Fitting a nanobody to the helices of prefoldin subunit alpha

How can a binder cover exposed hydrocarbon while satisfying the polar groups around it? That is the problem at this helical site on prefoldin subunit alpha from Candidatus Woesearchaeota archaeon, where leucine, isoleucine and valine lie among histidines, amides and charged side chains.

Target sequence: MAEQENWQEMYTQFQHLQEQIERITEHAELLNQRHAELDISINAMQELGKTELETEILSPIANGIFFKSALKDNKTLIVNVGADTTVERTIDEVVDLLEKQKKEIAANIVEAEEVLHELHSQAQKIYNVIENK

Starting nanobody: QVQLVQSGGGLVQAGGSLRLSCAASVRLFTLYIIGWYRQAPGKQRELVADITWDGSTNYADSGKGRFTISRDNAKNTVYLQMNRLKPEDTAVYYCHAVDSFDSDNQAWGQGTQVTVSS

In silico complex, binder last:
């Protein structure tokens, strides 16, 4: 009775650890996706700064539908800073902001990877006891 | 286990402002949806605002346009800025955290009284 309950507790804990690993892996994937999106955005803004004025660009109007426009400003951007308020910022200022956000995401990814390592280690210890090794 | 410590609150005249803070003692703070709820005497606890890891916000109608939720992931802290307060905003305000992928992993703060006098 007590021995059977102990084995069942160990199996339950092992299953719990596997569920935690799965959840945190999914969260880490979302963080990595955001990090990659920031990279794409930063590169695009830097390329905008190198693009000659009056260069034809395609501007979205609806999903998959674009109209032709011309680049009028390759030095500043209009940024929504919340509460439906917009401000003008240089491309460099916006890139600096996005780089800071990217650093924060990278730190969160490292933390998630550290937690995953600990959980895998705990799961391995329980598995080793179950296997009597 | 998530531990939430609230600060801020108190007595303020109508039209005034208060800022509530909620600090979390937790790893992977970005895993959690953080929100503010309030409960006036004799009423059910109701959502005021919540915020996800990426900064997406959701506001109840009662405070929309007057209240702003924000999070500082580096400090494991969420803020509720309440402007143009009305006597109807008088309640105990609770911070709430819930794991985005496991609703059983949640916690409540201790509560803080907000009183708006006319």
């Amino acid at each position: 009775m007590a021995e059977q309950e102990n084995w069942q507790e160990m199996y339950t804990q092992f299953q719990h650890l596997q569920e935690q690993i799965e959840r945190i892996t999914e969260h880490a994937e979302l963080l990595n996706q955001r990090h990659a999106e920031l990279d794409i955005s930063i590169n695009a803004m830097q390329e905008l700064g190198k693009t000659e004025l009056e260069t034809e660009i395609l501007s979205p109007i609806a999903n998959g539908i674009f109209f032709k426009s011309a680049l009028k400003d390759n030095k500043t951007l209009i940024v929504n800073v919340g509460a439906d308020t917009t401000v003008e910022r240089t491309i460099d200022e916006v890139v600096d902001l996005l780089e800071k956000q990217k650093k924060e995401i990278a730190a969160n990814i490292v933390e998630a990877e550290e937690v995953l390592h600990e959980l895998h280690s705990q799961a391995q210890k329980i598995y080793n006891v179950i296997e009597n090794k | 286990q998530v531990q939430l410590v609230q600060s801020g609150g108190g007595l303020v005249q109508a039209g005034g402002s208060l800022r509530l803070s909620c600090a979390a003692s937790v790893r992977l703070f970005t895993l959690y949806i953080i929100g503010w709820y309030r409960q006036a005497p004799g009423k059910q606890r109701e959502l005021v605002a919540d915020i996800t890891w990426d900064g997406s916000t959701n506001y109840a109608d009662s405070g929309k346009g007057r209240f702003t939720i924000s999070r500082d992931n580096a400090k494991n802290t969420v803020y509720l800025q309440m402007n143009r307060l009305k006597p109807e905003d008088t309640a105990v305000y609770y911070c709430h955290a819930v794991d985005s992928f496991d609703s059983d992993n949640q916690a409540w703060g201790q509560g803080t009284q907000v009183t708006v006098s006319s």

All structures and effects on binding described here are computed, not measured. Each candidate is built on and compared with the parent, the best design so far, and its swaps are discarded unless it becomes the new parent.

1. Do p.Thr30Gln, p.Leu31His and p.Trp53Met together hurt or help binding? They are predicted to hurt greatly. In the parent, binder Thr30 and Leu31 hydrogen-bond to target His27, while Trp53 covers target His27, Leu30, Leu31 and Arg34. The candidate has no reliable pose, and the loss cannot be assigned to one swap.

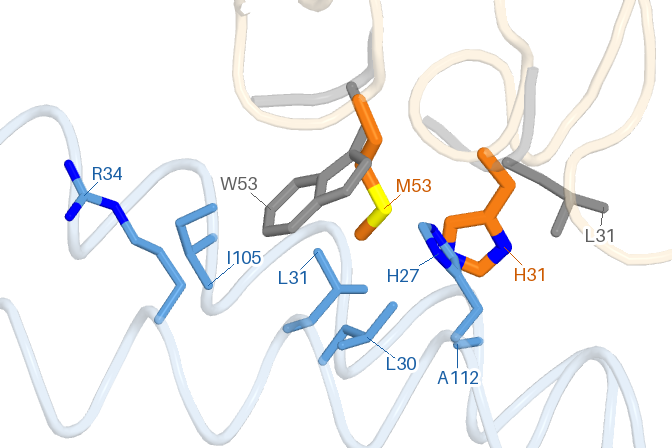
The swaps p.Trp53Met and p.Leu31His are overlaid on the parent's pose, with old side chains gray, new ones orange and target residues, including His27, Leu30 and Arg34, blue. Throughout, dashed lines are the polar contacts of just the one model drawn; the text follows the consensus of the predictions, so the two can differ.

2. Is the combination of p.Trp53Asn, p.Phe101Trp and p.Asp102Tyr affinity-enhancing, affinity-reducing or neutral? It is modelled as affinity-reducing. It removes the broad ring of Trp53, enlarges the ring lying against target Arg23 and His27, and loses the charge that pairs Asp102 with Arg23. Any of these could matter, and the new contacts are uncertain.

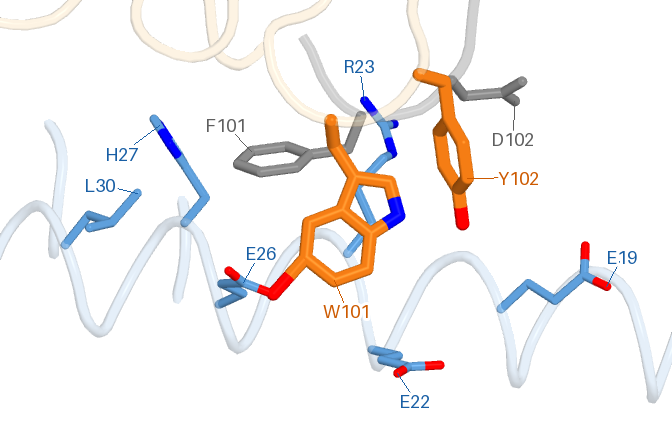
The swaps p.Phe101Trp and p.Asp102Tyr appear with target Arg23, Glu26 and His27.

3. Does the candidate with p.Leu28Ile, p.Phe101Tyr and p.Gln106Glu bind less well than the parent? No, it is predicted to bind far better, and it becomes the parent. Ile28 keeps leucine's packing against target Ile24, Glu111, Ala112 and Val115, though not its backbone hydrogen bond to Glu111. Tyr101 gives up target Glu26 and Leu30 but hydrogen-bonds to His27, while position 106 still makes no lasting contact. Elsewhere, binder Arg27 reaches target Glu114 and Val115, and the Phe29 backbone bonds to target Asn108. The first binding loop, CDR1, may be better seated, but no single swap can take the credit.

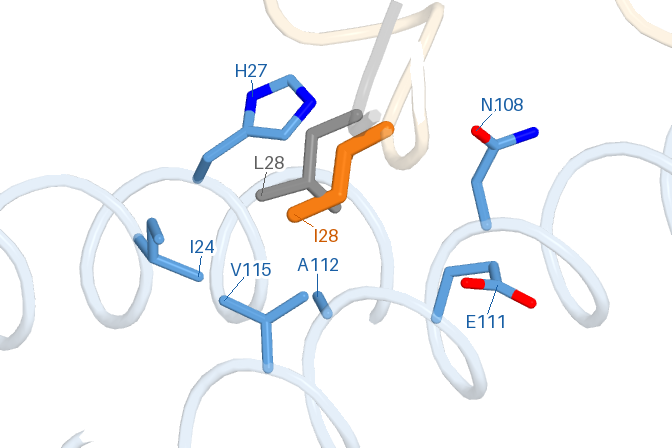
The swap p.Leu28Ile is shown among target Ile24, Glu111, Ala112 and Val115.

4. Do p.Thr30Asn, p.Leu31Gln and p.Tyr101Asp leave binding intact? No, they severely impair predicted binding. Each replaced residue touches target His27 in the parent, so disturbing that histidine's surroundings is a plausible cause, though no dependable pose emerges to show it.

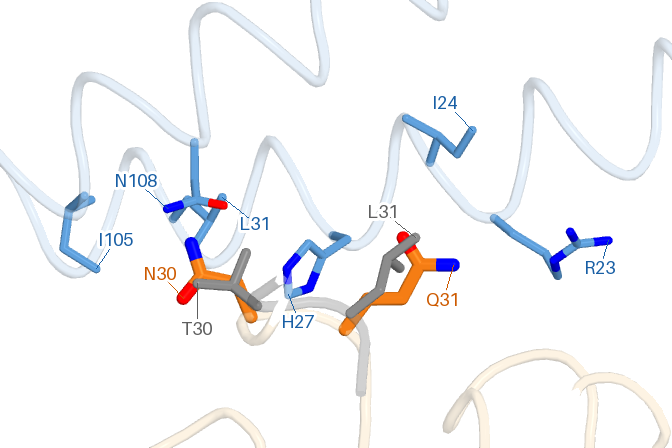
The swaps p.Thr30Asn and p.Leu31Gln are overlaid on the parent's pose near target Ile24, His27 and Asn108.

5. With p.Leu31His alone, does the binder gain or lose affinity? It loses much of its predicted affinity. Binder Leu31 rests against target His27 and bonds to it through the backbone. The candidate cannot be placed confidently, but a polar ring probably substitutes poorly for this aliphatic packing.

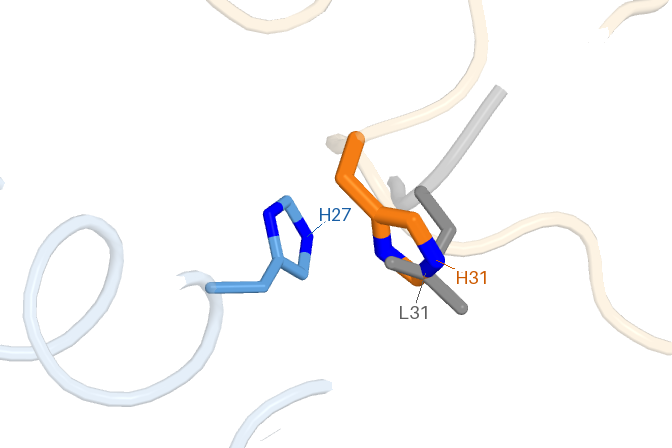
The swap p.Leu31His is overlaid on the parent's pose beside target His27.

6. Are p.Arg27Tyr, p.Thr30Ser and p.Asp102Asn together positive, negative or null for affinity? Strongly negative, the prediction says. Tyrosine cannot reproduce arginine's salt bridges to target Glu114 and Glu118, and serine keeps threonine's hydroxyl but lacks its methyl. Asp102 only grazes target Arg23. With the new pose unresolved and the swaps combined, their effects cannot be separated.

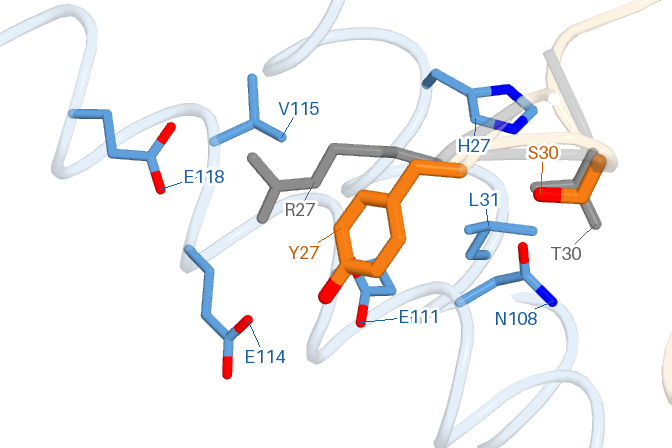
The swaps p.Arg27Tyr and p.Thr30Ser are overlaid on the parent's pose near target His27, Glu114 and Glu118.

7. Does p.Thr30Leu hurt or help? It hurts modelled binding badly, leaving the pose uncertain. Thr30 hydrogen-bonds to target His27 and fits against target Leu31 and Asn108. Leucine is larger and has no hydroxyl, so it probably sacrifices hydrogen bonding and crowds the site.

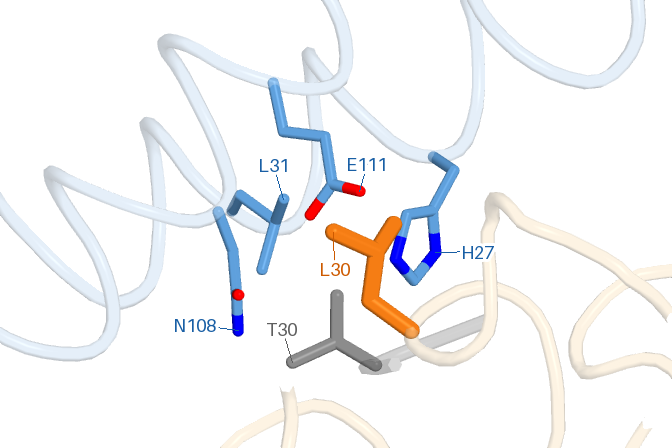
The swap p.Thr30Leu appears with target His27, Leu31 and Asn108.

8. Do p.Arg27Gln, p.Ile28Met and p.Phe29Tyr together count as affinity-enhancing, affinity-reducing or neutral? They are computed to be sharply affinity-reducing. In the parent, this stretch supplies salt bridges, packing around target Ala112 and a backbone bond to target Asn108. Losing the charge or reshaping the loop could be responsible, but there is no trustworthy structure to consult.

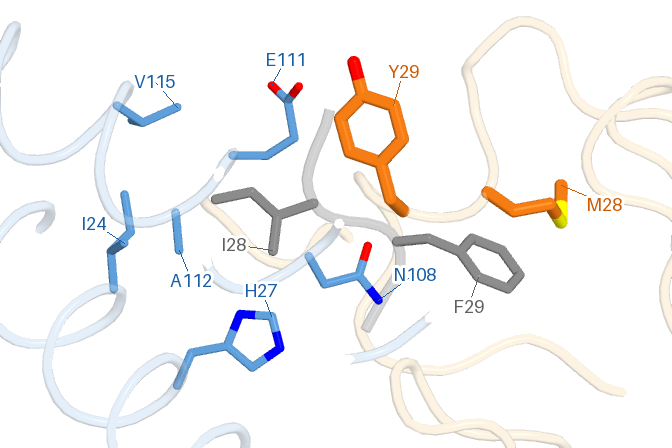
The swaps p.Phe29Tyr and p.Ile28Met appear with target Ile24, Asn108, Ala112 and Val115.

9. Does the p.Thr30Lys candidate bind less well than the parent? Yes, it is expected to bind far less well. Its contacts are unresolved, but a long, charged chain seems ill suited to threonine's place between target His27 and Asn108. As with leucine, extra length and a missing hydroxyl are the likely problems.

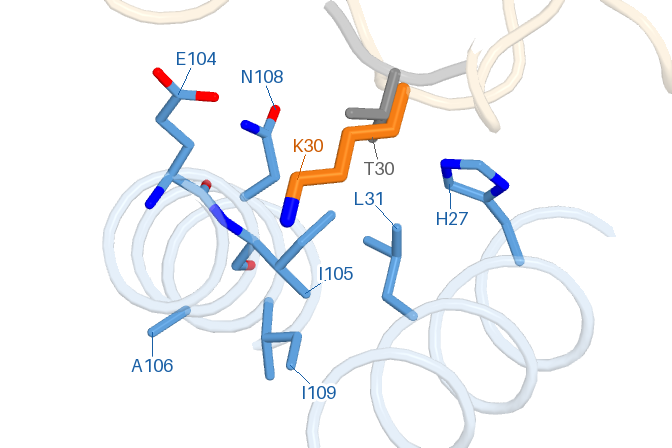
The swap p.Thr30Lys is overlaid on the parent's pose near target His27, Leu31 and Asn108.

10. Does p.Tyr101Ala leave binding intact? Yes, and it improves predicted binding, making this candidate the parent. Tyrosine's contacts with target Arg23 and His27 give way to alanine's with target Ile24, and binder Asp102 gains a hydrogen bond to target His16. Binder Arg27, Ile28 and Asn73 lose their packing against target Val115, Ile24 and Glu104, respectively. The small side chain may let its loop, CDR3, settle in a way that outweighs these losses.

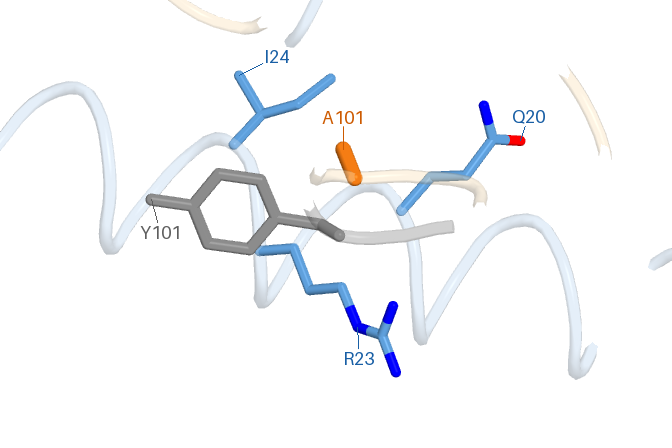
The swap p.Tyr101Ala appears near target Gln20, Arg23 and Ile24, with the old binder overlaid on the new pose.

11. Does the p.Ala101Leu candidate gain or lose affinity? It is predicted to lose a great deal. Leu101 meets target Arg23 instead of Ile24, and the hydrogen bonds from Asp102 to target His16 and from the Ile28 backbone to target Glu111 vanish. Added contacts at binder Arg27 and Ile28 do not compensate. Leucine, like tyrosine, apparently cannot sit where alanine does.

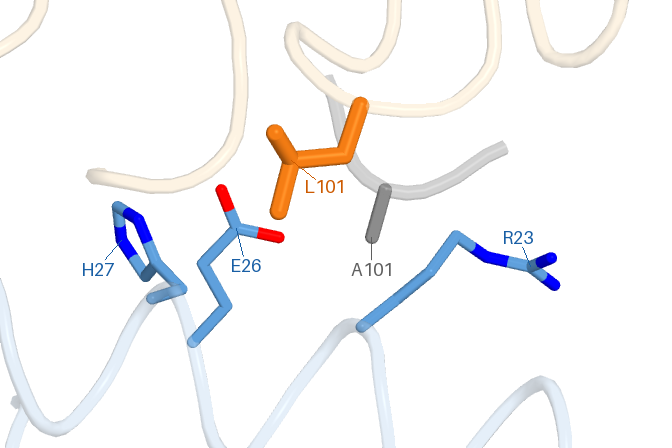
The swap p.Ala101Leu appears near target Arg23, Glu26 and His27, with the old binder overlaid on the new pose.

12. Do p.Thr30Asn, p.Ser100Asp and p.Ala101His rate as positive, negative or null? Most likely negative, with a large computed loss and no convincing pose. The parent's Thr30 bonds to target His27 and Asn108, Ala101 touches target Ile24, and Ser100 merely brushes target Arg23. The single swaps cast suspicion on positions 30 and 101, without settling the cause here.

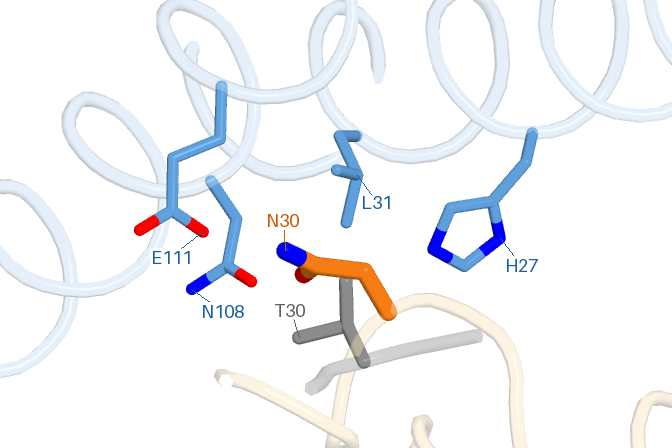
The swap p.Thr30Asn is overlaid on the parent's pose near target His27, Leu31 and Asn108.

13. Do p.Ile28Leu, p.Ser100Gln and p.Ala101Tyr hurt or help? They hurt predicted binding greatly. Leu28 adds contact with target Ile24, Tyr101 trades Ile24 for target Arg23, Glu26 and His27, and Gln100 finds no stable partner. Meanwhile, the backbones of binder Phe29 and Thr30 lose their bonds to target Asn108, which may cost more than the new packing returns.

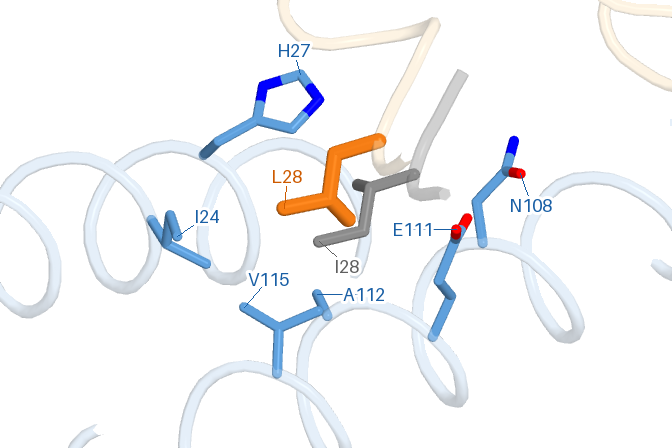
The swap p.Ile28Leu is shown among target Ile24, Asn108, Ala112 and Val115.

14. Is p.Phe29Tyr alone affinity-enhancing, affinity-reducing or neutral? It is modelled as strongly affinity-reducing, and its placement is uncertain. Phe29 bonds to target Asn108 through its backbone, which tyrosine shares, so the contacts do not explain why an added hydroxyl costs so much.

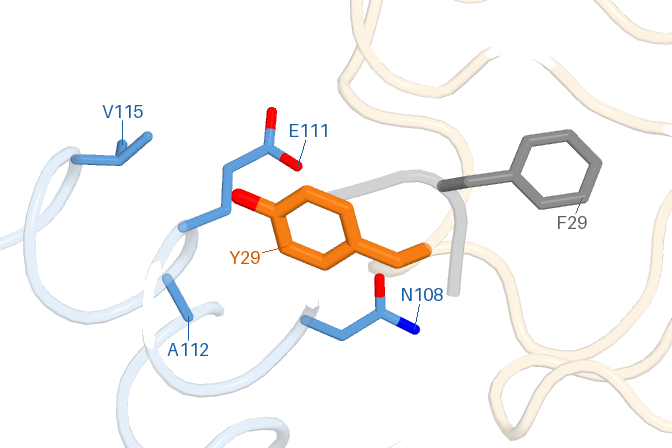
The swap p.Phe29Tyr appears with target Asn108, Glu111, Ala112 and Val115.

15. Does the candidate with p.Arg27Tyr, p.Phe29Tyr and p.Ser100Glu bind less well than the parent? Yes, far less well in the prediction, with no secure pose. It removes the charge paired with target Glu118 and adds an acid near target Arg23. Since p.Phe29Tyr is damaging alone, this says little about those other swaps.

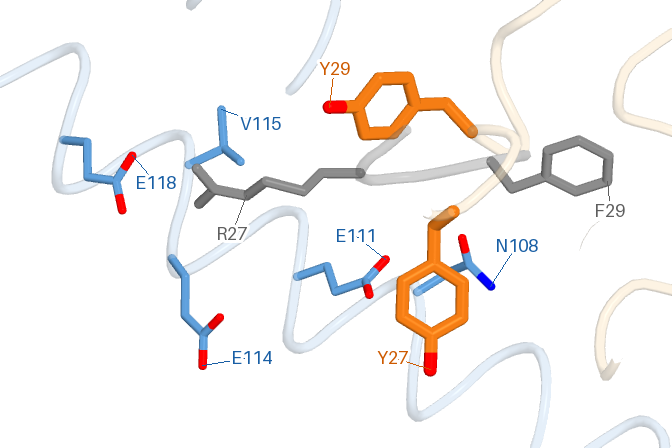
The swaps p.Arg27Tyr and p.Phe29Tyr are overlaid on the parent's pose near target Asn108, Glu114 and Glu118.

16. Do p.Ile28Leu, p.Val98Thr and p.Ala101Tyr leave binding intact? No, they impair modelled binding. Leu28 and Tyr101 sit as in candidate 13, and position 98 has no steady contact before or after. Binder Asp99 gains a salt bridge to target Arg23, but the backbone bonds to target Asn108 again disappear, a plausible source of the loss.

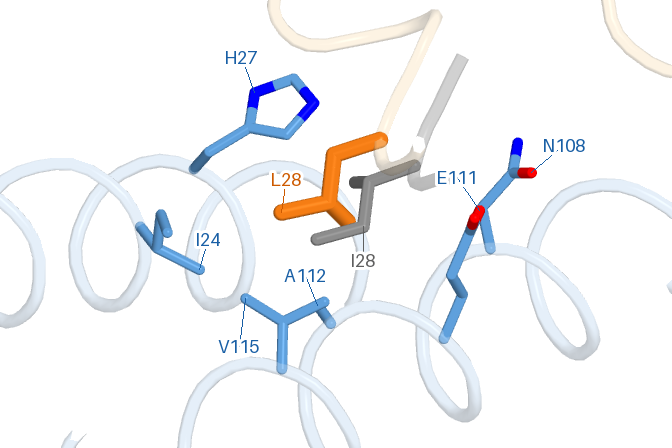
The swap p.Ile28Leu appears with target Ile24, Glu111, Ala112 and Val115.

17. With p.Ile28Leu, p.Ile34Met and p.Ala101Tyr, does the binder gain or lose affinity? It loses predicted affinity. Leu28 reaches target Ile24 as Tyr101 moves to target Arg23, Glu26 and His27, while binder position 34 stays off the interface. Binder Phe29 and Thr30 lose their hydrogen bonds to target Asn108. This recurring pattern suggests that Leu28 and Tyr101 together unseat CDR1.

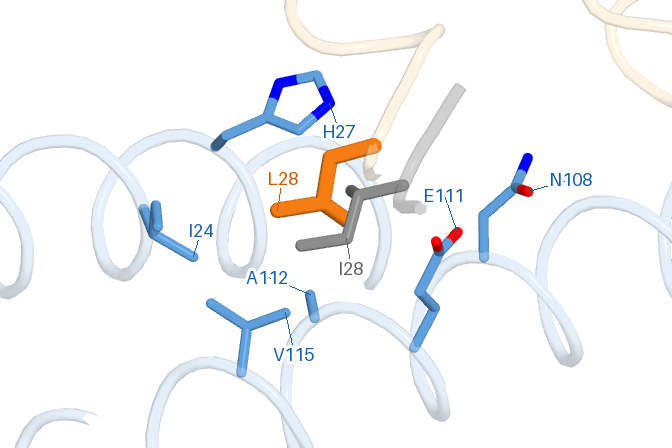
The swap p.Ile28Leu is drawn beside target Ile24, His27, Asn108 and Val115.

The best design is candidate 10, which differs from the start by p.Leu28Ile, p.Phe101Ala and p.Gln106Glu. It is predicted to bind far better than the start, with moderate confidence in its interface.

Final sequence: QVQLVQSGGGLVQAGGSLRLSCAASVRIFTLYIIGWYRQAPGKQRELVADITWDGSTNYADSGKGRFTISRDNAKNTVYLQMNRLKPEDTAVYYCHAVDSADSDNEAWGQGTQVTVSS

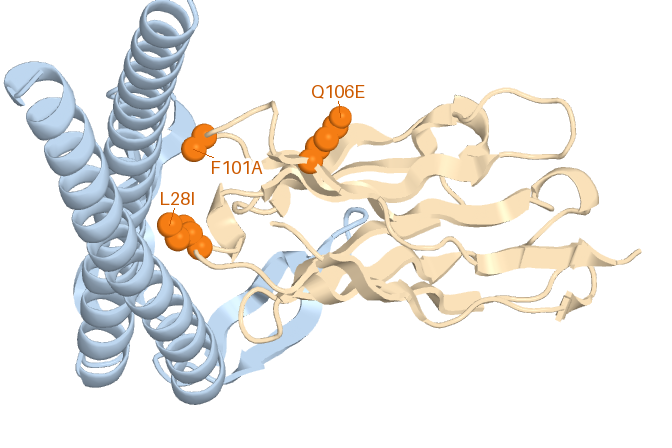
The final complex shows the target in pale blue and the binder in pale orange, with side chains that differ from the start as orange spheres.

The predictions favor an interface built around CDR1. Binder position 30 suits a compact threonine that hydrogen-bonds to target His27 and Asn108, flanked by phenylalanine at 29 and a nonpolar leucine at 31. Ile28 covers target Ala112 and Val115, Arg27 pairs with target Glu118, and Trp53 spans target His27, Leu31 and Arg34, although none of these binder residues is tested alone. In CDR3, the favored arrangement puts a small alanine at 101 against target Ile24, with Asp102 reaching target His16.

The predictions argue against leucine or lysine at binder position 30, histidine at 31, tyrosine at 29 and bulky side chains at 101. They also disfavor extra packing that comes at the expense of backbone hydrogen bonds to target Asn108.